Client: Which surface of the target does this nanobody cover?

Consultant: A largely hydrophobic patch made of helix faces, strands and adjoining loops, on an NAD(P)-dependent oxidoreductase from Enterobacteriaceae. Structures and effects on binding are all computed, not measured.

Client: The target sequence is: LRDRKVGILGLGRIGKAIARRLDAFGVAVVYHGRSEQKDVAYRYYPTLVGMAQDVNVLLIVAPGGEATNKIVNAEVLAALGPDG

The starting nanobody, numbered sequentially rather than by an antibody scheme, is: QVQLVESGGGPVEAGGSLRLSCAASGRNVRNYLYAWFRQAPGKEREFLSVLVWIFDVASIADSVKGRFTMSRDPAKITVYLQMNGLKPEDTAVYYCAAIPIIVRGSREPVSGEWDWGQGTQVTVSS

Each design is compared with the incumbent, the best so far. Is L33S+E113D predicted to compromise binding?

Consultant: Yes. In CDR1, L33 packs against target I18 and L59, whereas serine makes no steady contact. In CDR3, D113 keeps the hydrogen bond to target N69. Lost hydrophobic packing is the likelier cause.

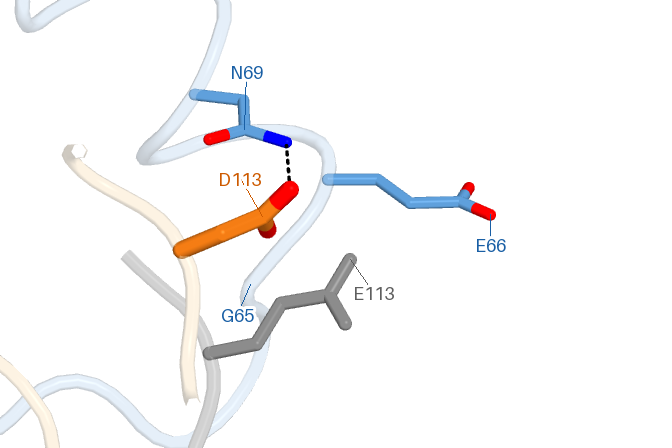
E113D near target G65, E66 and N69, with the old side chain gray, the new orange and the target blue. Dashes in these pictures mark polar contacts in a single prediction; the description keeps to bonds found in a majority of the models.

Client: Tighter or looser predicted binding after V57A+S59T?

Consultant: Neither, really. In CDR2, alanine still touches target F25 but loses R21. Threonine rests on target A17 without serine's hydrogen bond to its backbone. Those losses appear tolerable.

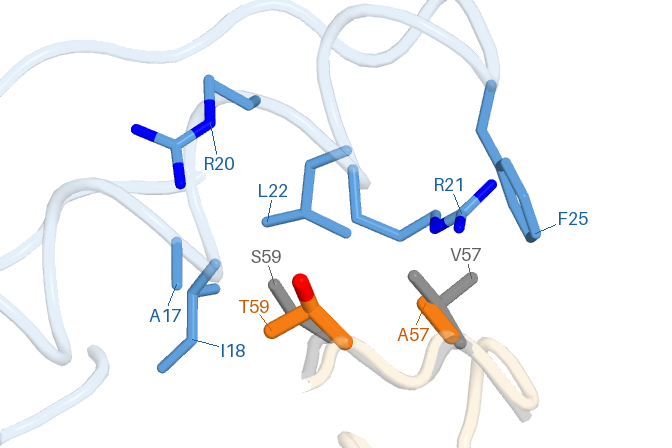
V57A+S59T near target A17, R21 and F25.

Client: What would you anticipate from I54T+I99E?

Consultant: A predicted decline. CDR2 position 54 loses its faint contact with target L1 and V57. In CDR3, E99 still lies against target I60, plausibly a poor setting for a charge, and binder I102 loses target L77 and L80. Either mutation could be responsible.

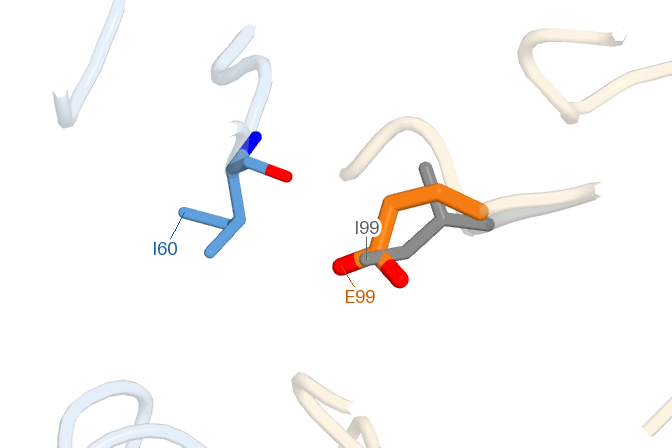
I99E beside target I60.

Client: Is F55L+I99N favourable or unfavourable?

Consultant: It looks neutral in the prediction. CDR2 position 55 trades target V6 and L22 for L1 and R4. N99 replaces packing on target I60 with a hydrogen bond to its backbone, so a neutral polar group seems acceptable there.

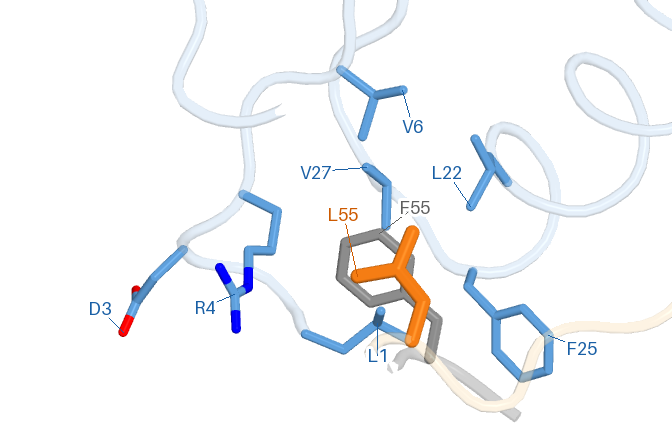
F55L among target L1, R4, V6 and L22.

Client: Up, down or flat for I101W+R104S?

Consultant: Sharply down, with no reliable binding mode predicted. In the incumbent's CDR3, I101 packs on target V57 and L59, while R104 hydrogen-bonds to the backbone of target A52, Q53, V55, N56 and A79. Tryptophan may be too bulky, or serine too short.

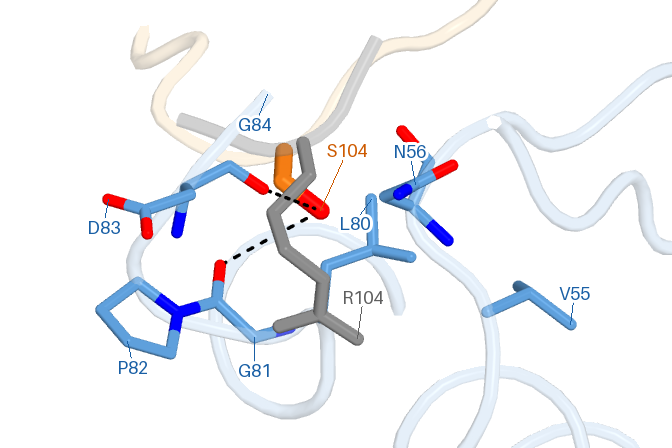
R104S near target V55, N56 and L80.

Client: Is I102V a gain or a loss?

Consultant: Seemingly a wash, as modelled. This CDR3 residue keeps its backbone pairing with target L58, but its packing shrinks from target L58, I60, L77 and L80 to L80 alone. New contacts from binder V110 and G112 may compensate.

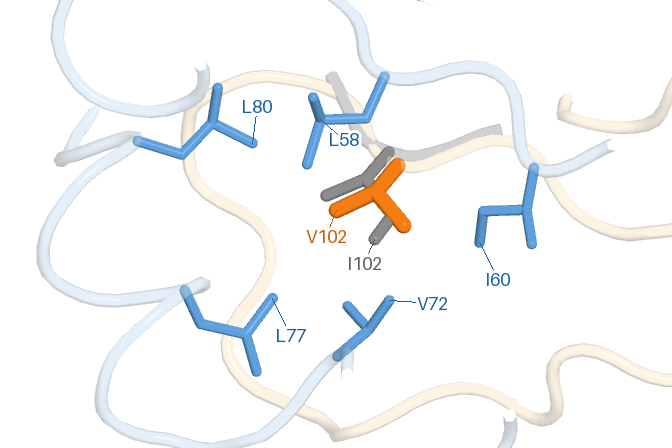
I102V among target L58, I60, L77 and L80.

Client: Does R104K compromise binding?

Consultant: No, predicted binding is intact. Lysine keeps the backbone pairing and packing with target N56 while dropping arginine's other hydrogen bonds, which therefore seem dispensable.

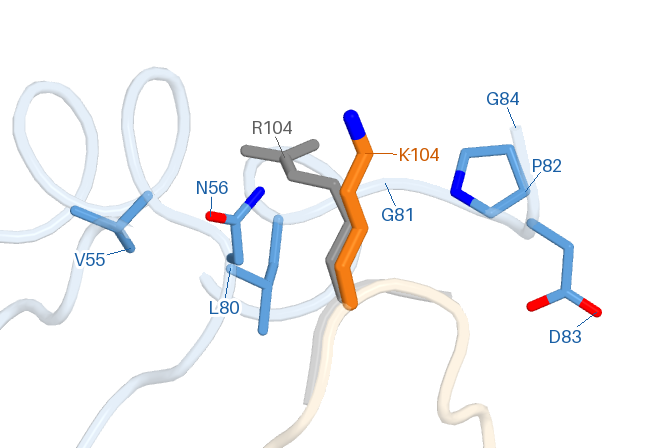
R104K near target V55, N56 and L80.

Client: Tighter or looser after V103L?

Consultant: Neither, by the prediction. In CDR3, valine only grazes target N56, while leucine reaches target V57. Binder I102 and R104 lose some contacts, perhaps cancelling that gain.

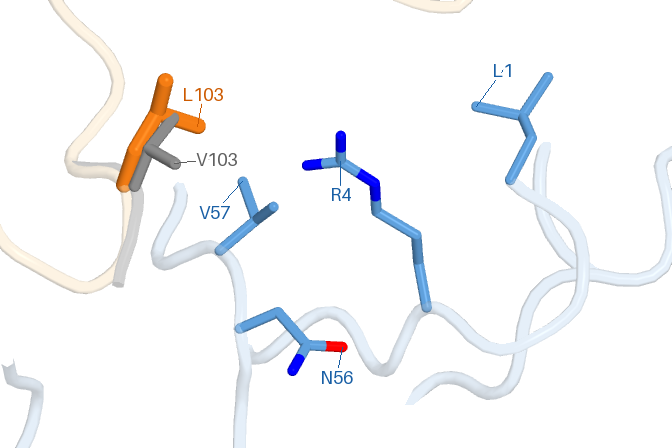
V103L near target N56 and V57.

Client: What do you expect from E113D alone?

Consultant: Essentially no change in predicted binding. Aspartate loses packing on target G65 but still hydrogen-bonds to N69. That points to L33S as the cause of the earlier decline.

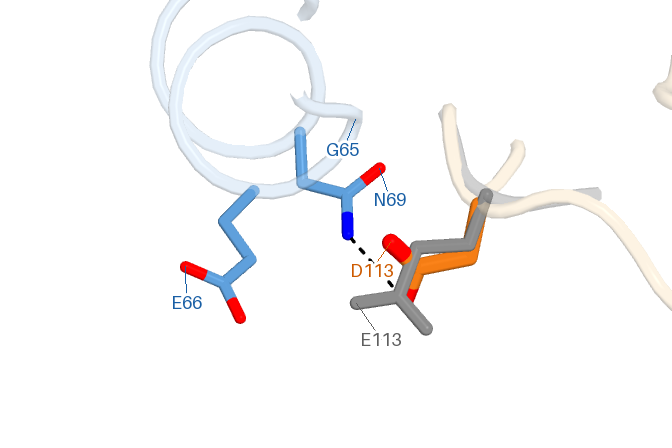
E113D near target G65, E66 and N69.

Client: Is G105F favourable or unfavourable?

Consultant: Strongly unfavourable, as computed. This CDR3 glycine pairs with the backbone of target L80. Phenylalanine shifts the pairing to G81 and packs on target P82, D83 and G84. The added contact doesn't explain the drop; the loop may need glycine's flexibility.

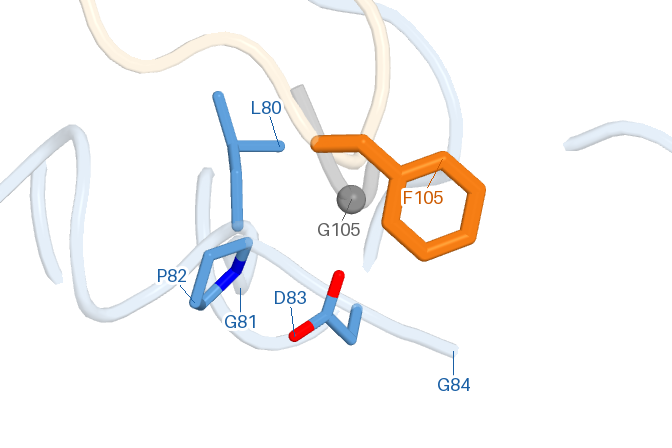
G105F beside target L80 through G84.

Client: Up, down or flat for V57W+E113N?

Consultant: Predicted down. Tryptophan adds target L22 to valine's contacts with R21 and F25, while N113 loses the hydrogen bond to target N69 and merely brushes G65. Crowding at the helix or that lost bond could contribute.

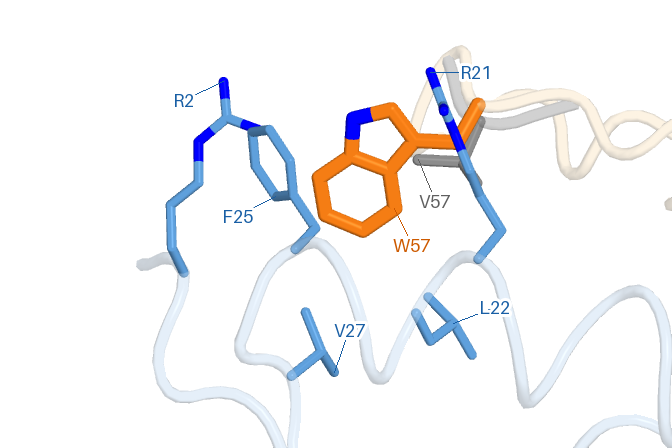
V57W near target R21, L22 and F25.

Client: Is I99S+E113G a gain or a loss?

Consultant: A predicted gain, and this design becomes the incumbent. S99 hydrogen-bonds to the backbone of target I60 instead of packing on it, and binder P100 now pairs with that backbone too. G113 gives up target N69 and only grazes G64 and G65. Smaller residues may let CDR3 settle along the target strand, but neither mutation can be credited separately.

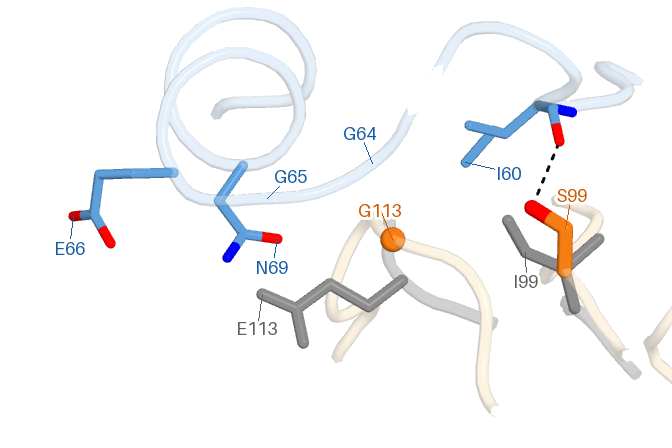
I99S+E113G near target I60, G64, G65 and N69.

Client: Does V50Y+F55L compromise binding?

Consultant: Yes, severely, in the prediction. CDR2's V50 packs on target I14 and I18. Tyrosine leaves I14 and hydrogen-bonds to the backbone of target A17, while binder F47 and S59 lose contacts with that helix. L55 retains little of phenylalanine's packing on target L1, V6, L22 and V57. F55L was tolerated in another pairing, so I suspect tyrosine's bulk, without proof.

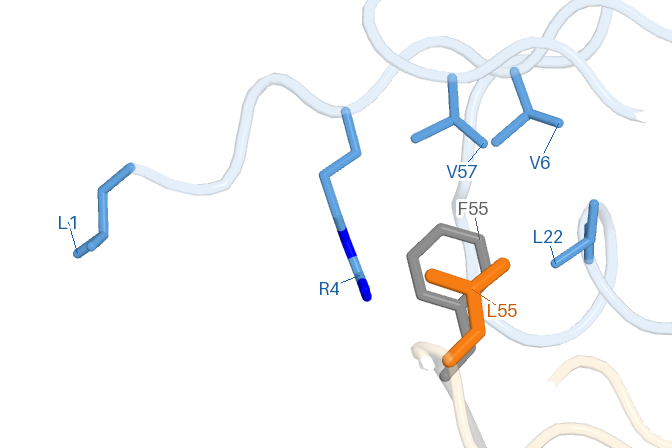
F55L among target L1, R4, V6, L22 and V57.

Client: Tighter or looser after P100V+V103M?

Consultant: Neither, as modelled. V100 loses proline's backbone pairing with target I60, while M103 reaches target V57 and binder V110 pairs with target V72. The exchanges may balance out.

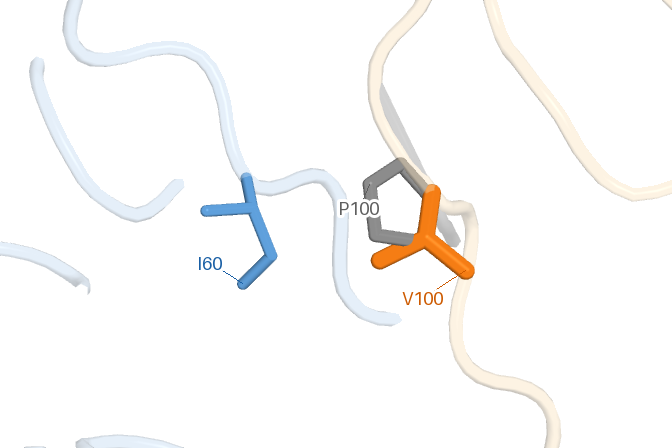
P100V beside target I60.

Client: What would you anticipate from I102V on the current incumbent?

Consultant: A predicted improvement, making it the new incumbent. Valine keeps the backbone pairing with target L58 and the packing on L58 and I60, and swaps target L80 for V72. Binder L33 regains target I18 and L59. This mutation was neutral before, so its benefit apparently depends on the loop carrying I99S+E113G.

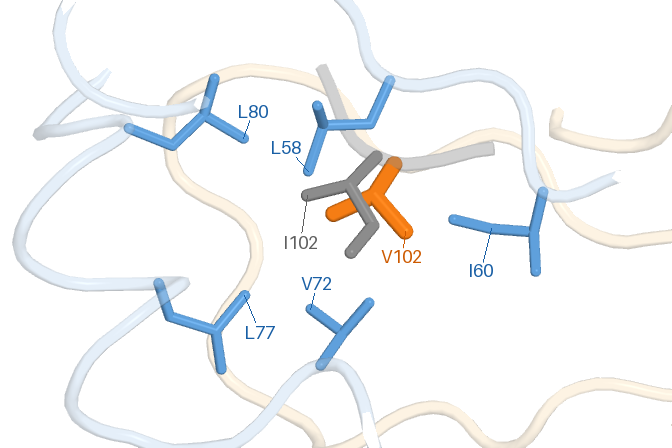
I102V among target L58, I60, V72 and L80.

Client: Is V110D favourable or unfavourable?

Consultant: Strongly unfavourable, by the prediction. In CDR3, V110 packs on target V72 and pairs with the backbone of I71 and V72. Aspartate keeps only the V72 pairing, and binder L33 loses its packing. A charge probably suits this hydrophobic spot poorly.

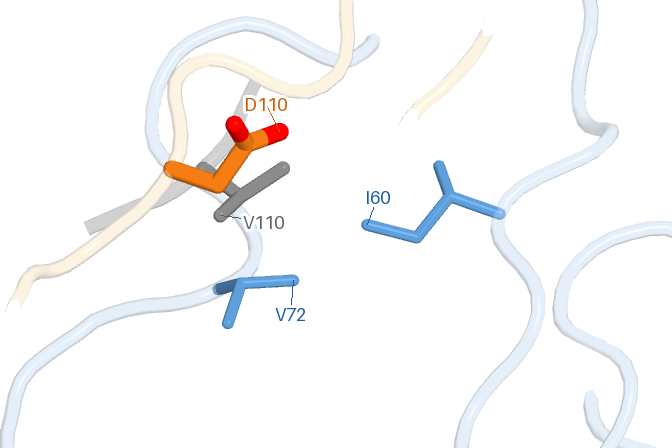
V110D near target I60 and V72.

Client: Which design is best overall?

Consultant: The one carrying I99S+I102V+E113G, predicted to bind far better than the start, with a confidently modelled interface. Its sequence is: QVQLVESGGGPVEAGGSLRLSCAASGRNVRNYLYAWFRQAPGKEREFLSVLVWIFDVASIADSVKGRFTMSRDPAKITVYLQMNGLKPEDTAVYYCAASPIVVRGSREPVSGGWDWGQGTQVTVSS

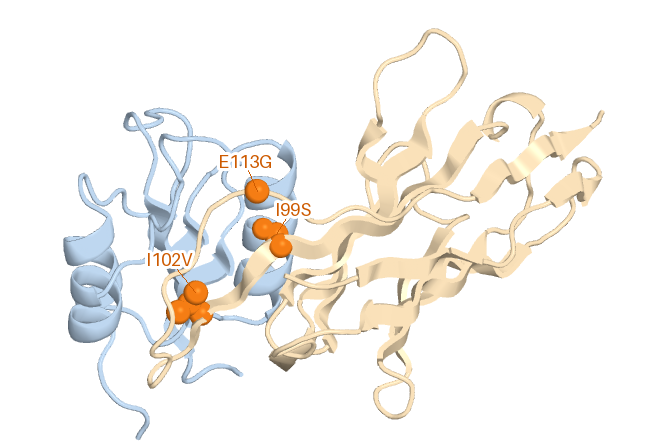
The final complex, with the target pale blue, the binder pale orange and the changed side chains as orange spheres.

Client: So what does this target want from a binder?

Consultant: The predictions favor hydrophobic cover plus backbone pairing. Binder L33, F37, F47, V50 and F55 cover target I14, A17, I18, L22 and L59 with nonpolar side chains. CDR3 runs along target N56 to I60 and pairs again at T68 to V72. It does best with small, polar S99 together with G113, compact hydrophobic residues at 101, 102 and 110, arginine or lysine at 104, and glycine at 105. Position 103 tolerates larger aliphatic residues.

The predictions most clearly disfavor phenylalanine at 105 and aspartate at 110. From paired mutations, they also caution against serine at 33 or 104, glutamate at 99, and large aromatics at 50, 57 and 101.